# Nanobody substitutions against a blue copper domain protein

The target is a blue (type 1) copper domain-containing protein from Xanthomonadales.

Target sequence: MRFAPLLILLACALPYAAQAAEHEVIVGADGQNAYSPNLLKISAGDTVTFRQVGGFHNVSSSPGAVTTFRCGPGGCDGVGAGNGDPGGGTWQQSVMFPDAGTANYLCDVHGQSMSGTIIVNPVPVTLQSFDID

Starting nanobody, numbered sequentially along the chain: DVQLVESGGGLVQPGGSLRLSCAASGDTSNIYFTGWYRQAPGKQRELVATIDILGGIDYADSVKGRFTISRDNAKNTVYLQMNSLRPEDTAVYYCNAIKRISPRRFGMYWGQGTLVTVSS

A model of the two together, with the target as the first chain:
Amino acid sequence: MRFAPLLILLACALPYAAQAAEHEVIVGADGQNAYSPNLLKISAGDTVTFRQVGGFHNVSSSPGAVTTFRCGPGGCDGVGAGNGDPGGGTWQQSVMFPDAGTANYLCDVHGQSMSGTIIVNPVPVTLQSFDID
Amino acid sequence: DVQLVESGGGLVQPGGSLRLSCAASGDTSNIYFTGWYRQAPGKQRELVATIDILGGIDYADSVKGRFTISRDNAKNTVYLQMNSLRPEDTAVYYCNAIKRISPRRFGMYWGQGTLVTVSS
């Protein structure tokens, strides 16, 4: 008789806590010089992935943005050897937004005619109500 | 400081072909991207085909397999070969060039456009 090992998967049931979410912004969809969506609401700690599908673009945070970023096919400014210059082809780069506030951004090529806004909200109050002193 | 002139538009029946040309003159240095856009009546201008400084090429899904972009660097000219034309390809076609004007700034230049009409 051979005993097969029983694999027990222990599922940890964690309380409802805010988990960092991932969001996507499409760059250059449908032959347009545009971000899709061009208005995105996220929570502090979330990540936004910018994914270019066509055209010649980057994403460049405007002065006063709560998180500074400049990203393109060569990476992001200030992240390793990254260079946020615009370019063609397909690419993606991810930016984490640690602090609540507003981040306006645009394409360095297309200026204000190709712009977006990320609104970063504080951690939801409902999730914080589990913290009982 | 860069001028773009399109040519080759006209009236053609469905299933026909046209070849558009975009001749660049003036200061053609630092052109990183050349694209064909089109604008149908009452519609937004949309990107159709692109070629970058490294020779990378992209097409809109609606024209893939029917349109071909190419470049002749000796003539400073970009071409759009349009085959299997459909009535929905009817538009004014614009040439666009993107030029690096400083380390972090890019300028856009447009031609005046050439009309393509696809009609039975």
């Amino acid at each position: 008789m051979r005993f097969a090992p029983l694999l027990i998967l222990l599922a940890c049931a964690l309380p409802y806590a805010a988990q960092a979410a991932e969001h996507e912004v499409i760059v250059g969809a449908d032959g347009q010089n545009a971000y899709s969506p061009n208005l995105l609401k996220i929570s502090a700690g979330d990540t936004v992935t910018f994914r270019q599908v066509g055209g010649f673009h980057n994403v460049s945070s405007s002065p006063g943005a709560v998180t500074t970023f400049r990203c393109g096919p060569g990476g992001c400014d200030g992240v390793g050897a990254g260079n946020g210059d615009p370019g063609g082809g397909t690419w993606q780069q991810s930016v984490m937004f640690p602090d609540a506030g507003t981040a306006n951004y645009l394409c360095d090529v297309h200026g204000q005619s190709m712009s977006g806004t990320i609104i970063v909200n504080p951690v939801p109050v409902t999730l914080q109500s589990f913290d009982i002193d | 400081d860069v001028q773009l002139v399109e040519s080759g538009g006209g009236l053609v029946q469905p299933g026909g072909s046209l070849r558009l040309s975009c001749a660049a003159s003036g200061d053609t240095s630092n052109i990183y991207f050349t694209g064909w856009y089109r604008q149908a009546p009452g519609k937004q201008r949309e990107l159709v085909a692109t070629i970058d400084i490294l020779g990378g090429i992209d097409y809109a899904d609606s024209v893939k397999g029917r349109f071909t972009i190419s470049r002749d660097n000796a003539k400073n000219t970009v071409y759009l070969q349009m085959n299997s034309l459909r009535p929905e390809d009817t538009a004014v076609y614009y040439c666009n060039a993107i030029k690096r004007i400083s380390p972090r700034r890019f300028g856009m230049y447009w031609g005046q456009g050439t009309l393509v009409t696809v009609s039975s």

All structures and binding outcomes here are computed predictions, not assay measurements.

## Design 1: D52H, R104G, F106V

Problem: How does the starting nanobody respond to D52H in CDR2 with R104G and F106V in CDR3?

Solution: It is far inferior by the score. Originally, binder R104 forms a salt bridge with target D77, binder F106 rests against target F56, P86 and V109, and binder D52 has no stable partner. The variant cannot be placed reliably, so the loss of those CDR3 contacts is only a likely explanation. The starting nanobody remains the current lead.

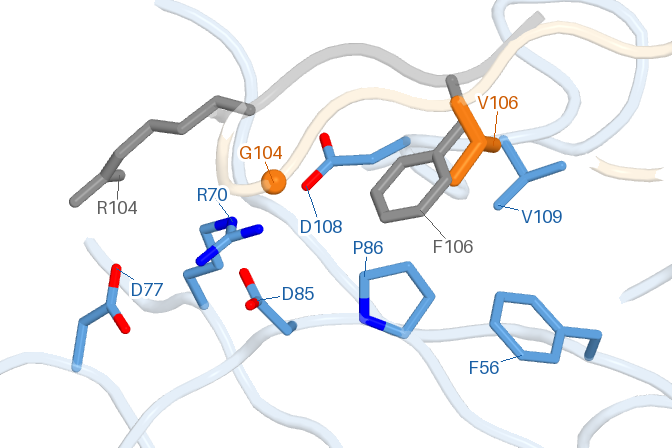
F106V and R104G overlaid on the earlier pose, with old side chains gray, new ones orange, and target residues including D77, P86 and V109 blue. Dashes in these pictures mark polar contacts in a single prediction; the text counts only contacts that most of the models share.

## Design 2: Y32E, F33D, M108E

Problem: What follows from three acidic substitutions, Y32E and F33D in CDR1 and M108E in CDR3?

Solution: They are predicted to strengthen binding, and this design becomes the current lead. Both CDR1 positions still touch target F56, while binder position 108 goes from packing against target H110 to hydrogen bonding with it. Binder R104 gains packing against target R70, and binder Y37 loses its hydrogen bond to target N33. The new bond may help, but no substitution is tested alone here.

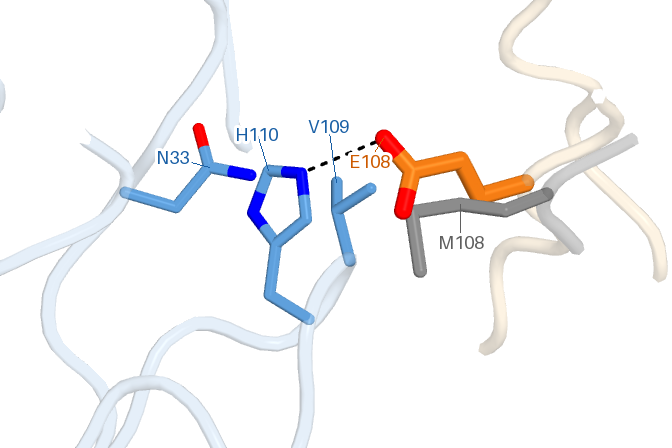
M108E with target N33, V109 and H110.

## Design 3: D58L, I98T, E108D

Problem: How does the current lead fare with D58L in CDR2 plus I98T and E108D in CDR3?

Solution: It underperforms badly in silico. Binder L58 lies against target G54, which D58 only grazed, and T98 keeps the contacts with target F56 and V109 using a smaller, more polar side chain. The shorter binder D108 touches target V109 but loses the H110 hydrogen bond. Any of the three could be responsible.

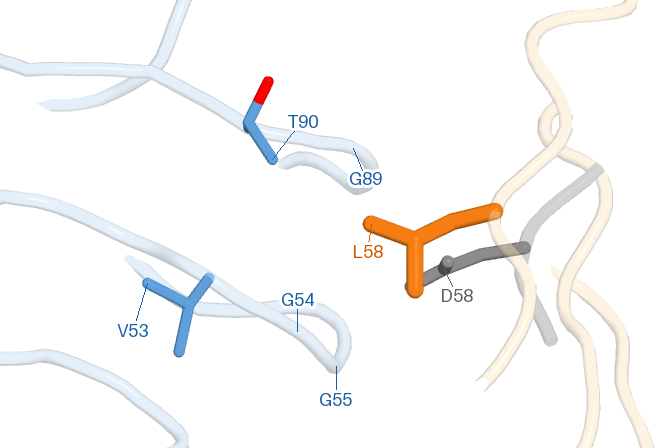
D58L with target V53, G54 and G55.

## Design 4: D33L

Problem: What does D33L alone do in CDR1?

Solution: It is predicted to weaken binding. Either side chain contacts target F56, and binder Y37 even regains its bond to target N33, so the contacts do not explain the decline.

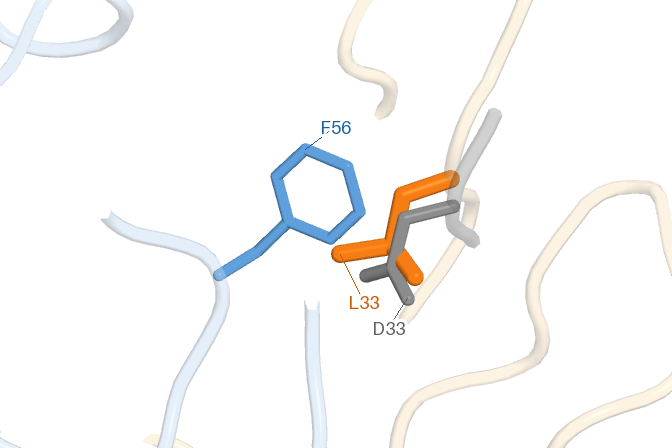
D33L with target F56.

## Design 5: F106L

Problem: What happens when F106L replaces a CDR3 ring with a branched side chain?

Solution: Predicted binding weakens sharply. Binder F106 sits against target P86 and V109, whereas the leucine variant has no dependable modelled position. Hydrophobicity alone seems insufficient, perhaps because a flat aromatic ring fits especially well against proline.

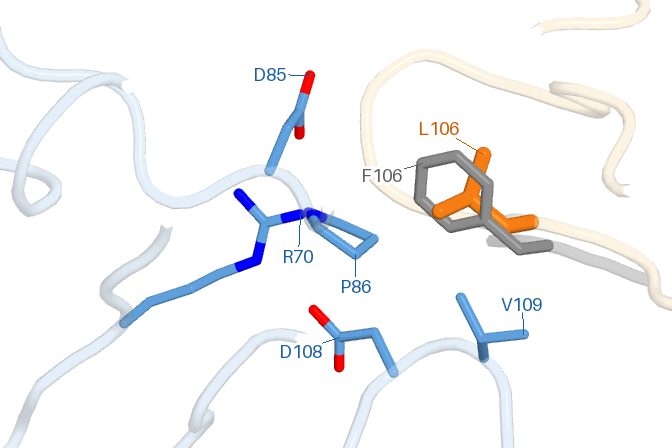
F106L with target P86, D108 and V109.

## Design 6: G56N, F106Y

Problem: What is the effect of G56N in CDR2 together with F106Y in CDR3?

Solution: This design outperforms the current lead in silico and replaces it. Binder N56 reaches target G88 and G89, where glycine had no lasting contact. Binder Y106 keeps a ring against target P86 and V109 and adds D108. Binder D52 also now touches target F56 and hydrogen bonds to the G88 backbone. Either substitution, or both, may supply the gain.

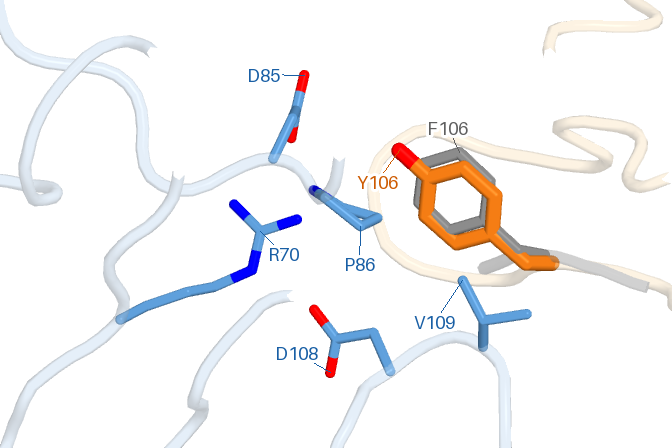
F106Y with target P86, D108 and V109.

## Design 7: D58N, R100I, Y106V

Problem: Where does D58N in CDR2, with R100I and Y106V in CDR3, leave the design?

Solution: It is far inferior by the score, and its placement is uncertain. In the current lead, binder D58 hydrogen bonds to the target G55 backbone, R100 pairs with target D85, and Y106 covers target P86, D108 and V109. Isoleucine cannot form a salt bridge and valine has no ring, both plausible costs.

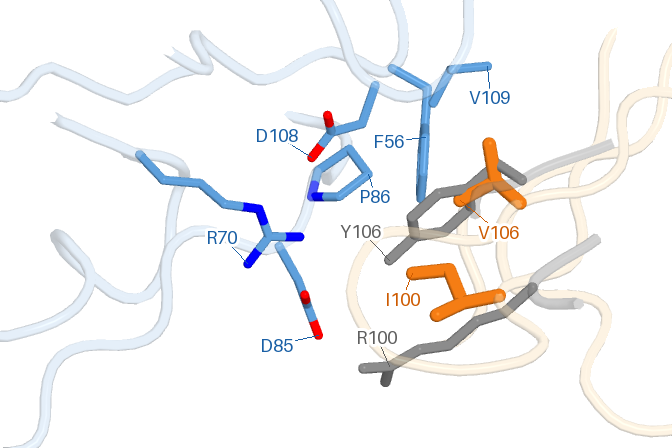
Y106V and R100I with target D85, P86 and V109.

## Design 8: P103R

Problem: Does P103R in CDR3 change the prediction?

Solution: The design is about level by the score, so proline stays. Binder P103 only brushes the target, while R103 forms a salt bridge with target D77 and hydrogen bonds with target R70 and the N83 backbone. Repulsion from the positively charged R70 may cancel these gains.

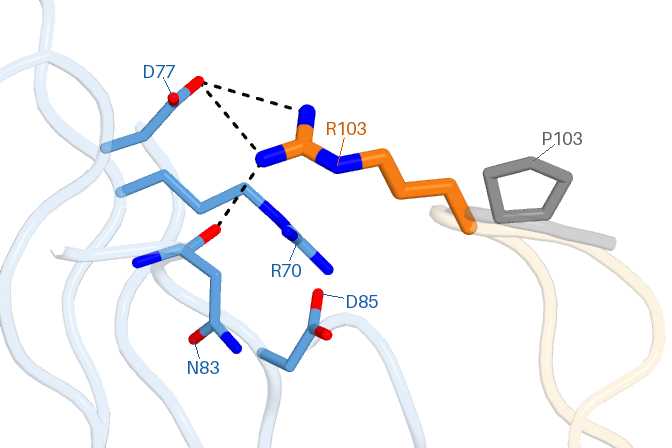
P103R with target R70, D77 and N83.

## Design 9: N56G, Y106H, E108D

Problem: What comes of the CDR2 reversion N56G combined with Y106H and E108D in CDR3?

Solution: Binding is predicted to weaken greatly. Binder position 56 lets go of target G88 and G89, binder D52 loses target F56 and G88, and binder D58 loses its bond to target G55. Binder H106 still meets target P86 and V109 and makes a backbone hydrogen bond with target D108, while binder D108 retains the bond to target H110. The loosened CDR2 is a plausible cause, though the smaller CDR3 side chains may also matter.

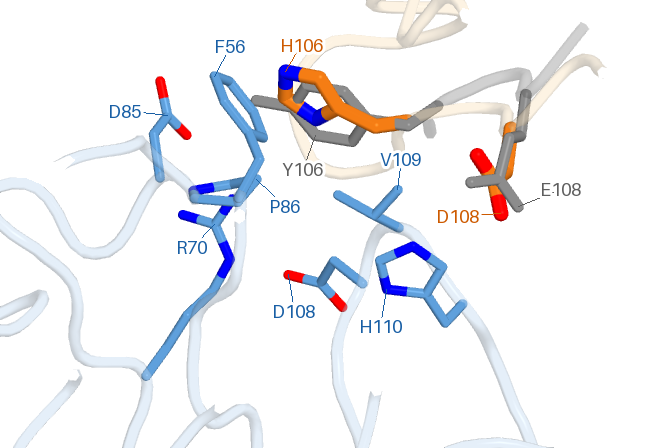
Y106H and E108D with target P86, D108, V109 and H110.

## Design 10: D33Y, D52R

Problem: How do two larger side chains, D33Y in CDR1 and D52R in CDR2, perform?

Solution: The pair underperforms in silico. Binder Y33 adds target G55 to its F56 contact, and binder R52 keeps the bond to target G88 but leaves F56. Although binder Y106 gains target F56, framework L47 loses target G31 and binder N56 loses target G89. The extra bulk may shift the nanobody.

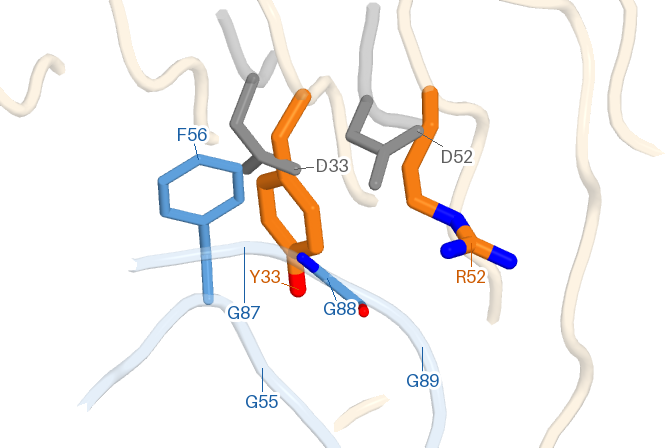
D52R and D33Y with target G55, F56 and G88.

## Design 11: E32R

Problem: What does the CDR1 charge reversal E32R do?

Solution: Predicted binding is essentially unchanged, and E32 stays. Both long side chains lean on target F56, suggesting that charge matters little here.

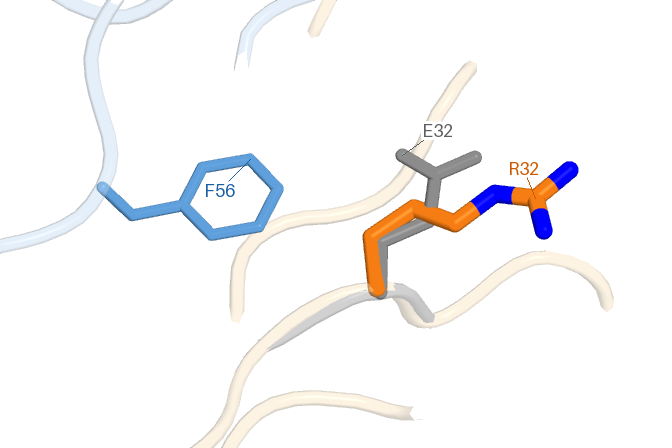
E32R with target F56.

## Design 12: E32D, D33N

Problem: How do E32D and D33N in CDR1 compare with the current lead?

Solution: They are inferior by the score. Both positions still touch target F56, but binder N56 loses target G89 and binder R100 loses its salt bridge to target D85. Shortening one side chain or neutralizing the other may disturb neighboring loops.

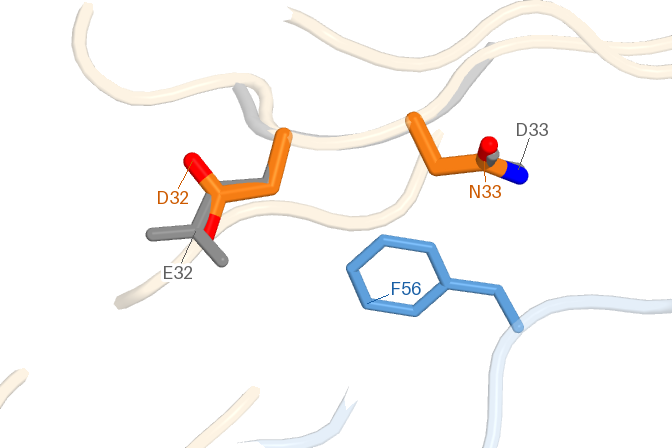
E32D and D33N with target F56.

## Design 13: P103R, R104W, Y106R

Problem: What results from P103R, R104W and Y106R, all in CDR3?

Solution: The design underperforms by a wide margin in silico. Binder R103 again pairs with target D77, and W104 stays against target R70 but lacks arginine's hydrogen bond to target S60. Binder R106 keeps target P86 and V109 and pairs with D85, yet loses target D108 and brings positive charge near R70. Since P103R alone is neutral, suspicion falls on the other two, with ring loss at 106 fitting earlier designs.

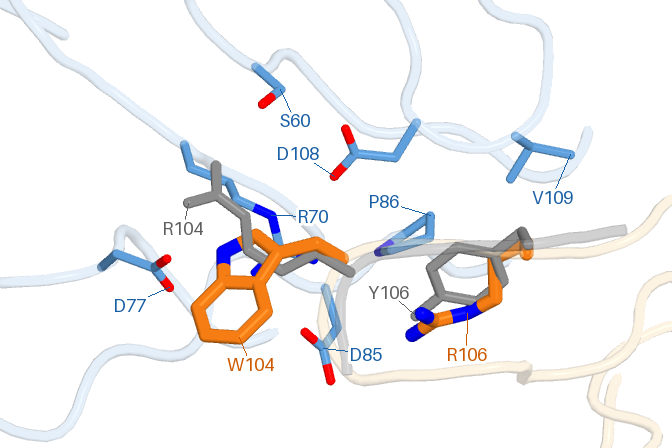
Y106R and R104W with target S60, R70, D85 and P86.

## Design 14: E32R, R100K

Problem: What happens when E32R in CDR1 accompanies R100K in CDR3?

Solution: The design roughly ties in silico and is not carried forward. Binder position 32 still touches target F56, and lysine preserves the salt bridge to target D85, suggesting that either positive side chain serves.

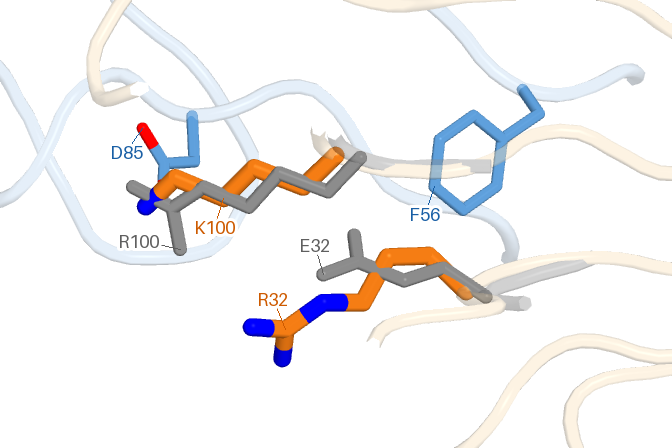
E32R and R100K with target F56 and D85.

## Design 15: D58S

Problem: How does D58S in CDR2 affect the current lead?

Solution: It is superior by the score and is kept. Serine retains the hydrogen bond to the target G55 backbone while giving up packing against G54. Binder D52 gains packing against target G88, and binder N56 loses target G89. A small neutral hydroxyl may be easier than a charged group to bury against this backbone.

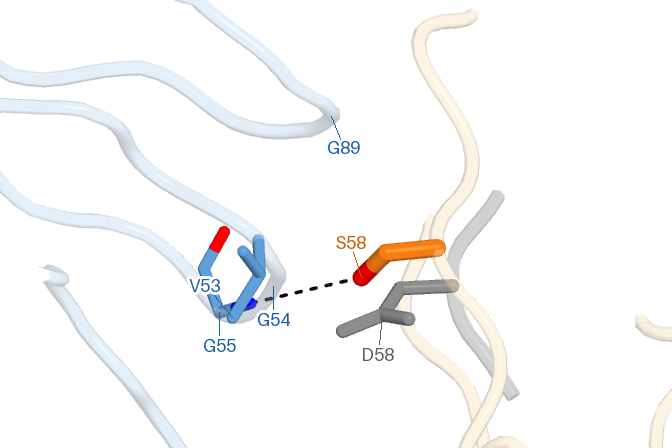
D58S with target V53, G54 and G55.

## What the predictions favor

Design 15 is the best overall and far superior to the start by the score. It carries Y32E, F33D, G56N, D58S, F106Y and M108E, and its interface is modelled with confidence.

Final sequence: DVQLVESGGGLVQPGGSLRLSCAASGDTSNIEDTGWYRQAPGKQRELVATIDILGNISYADSVKGRFTISRDNAKNTVYLQMNSLRPEDTAVYYCNAIKRISPRRYGEYWGQGTLVTVSS

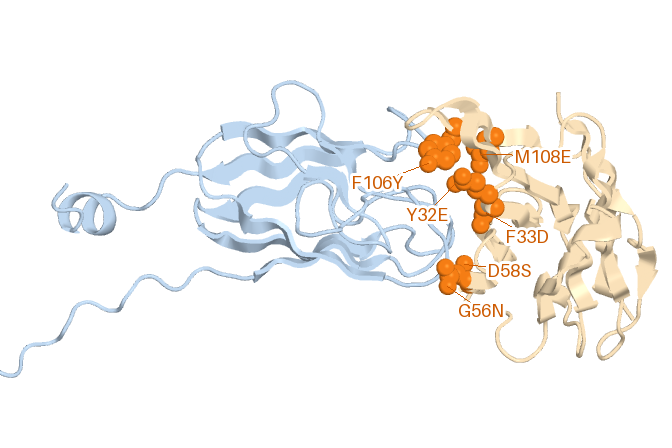
The final complex, with the target pale blue, the binder pale orange and side chains that differ from the start as orange spheres.

The predictions most clearly favor phenylalanine or tyrosine at binder position 106, against target P86 and V109. Nearby, the leading designs have isoleucine at 98 against target F56 and V109, a positive residue at 100 for target D85, and glutamate at 108 for target H110, though none of these is tested alone.

Along the target's glycine-rich loops, the predictions favor compact polar side chains: binder D52, N56 and S58. Beside target F56, binder position 33 does best with aspartate, while 32 accepts glutamate or arginine. The predictions argue against nonaromatic residues at 106, bulky replacements at 33 and 52, and shortening E108, the evidence at 52 and 108 coming only from combined substitutions. Extra positive charge near target R70 brings no predicted benefit, even when it adds contacts.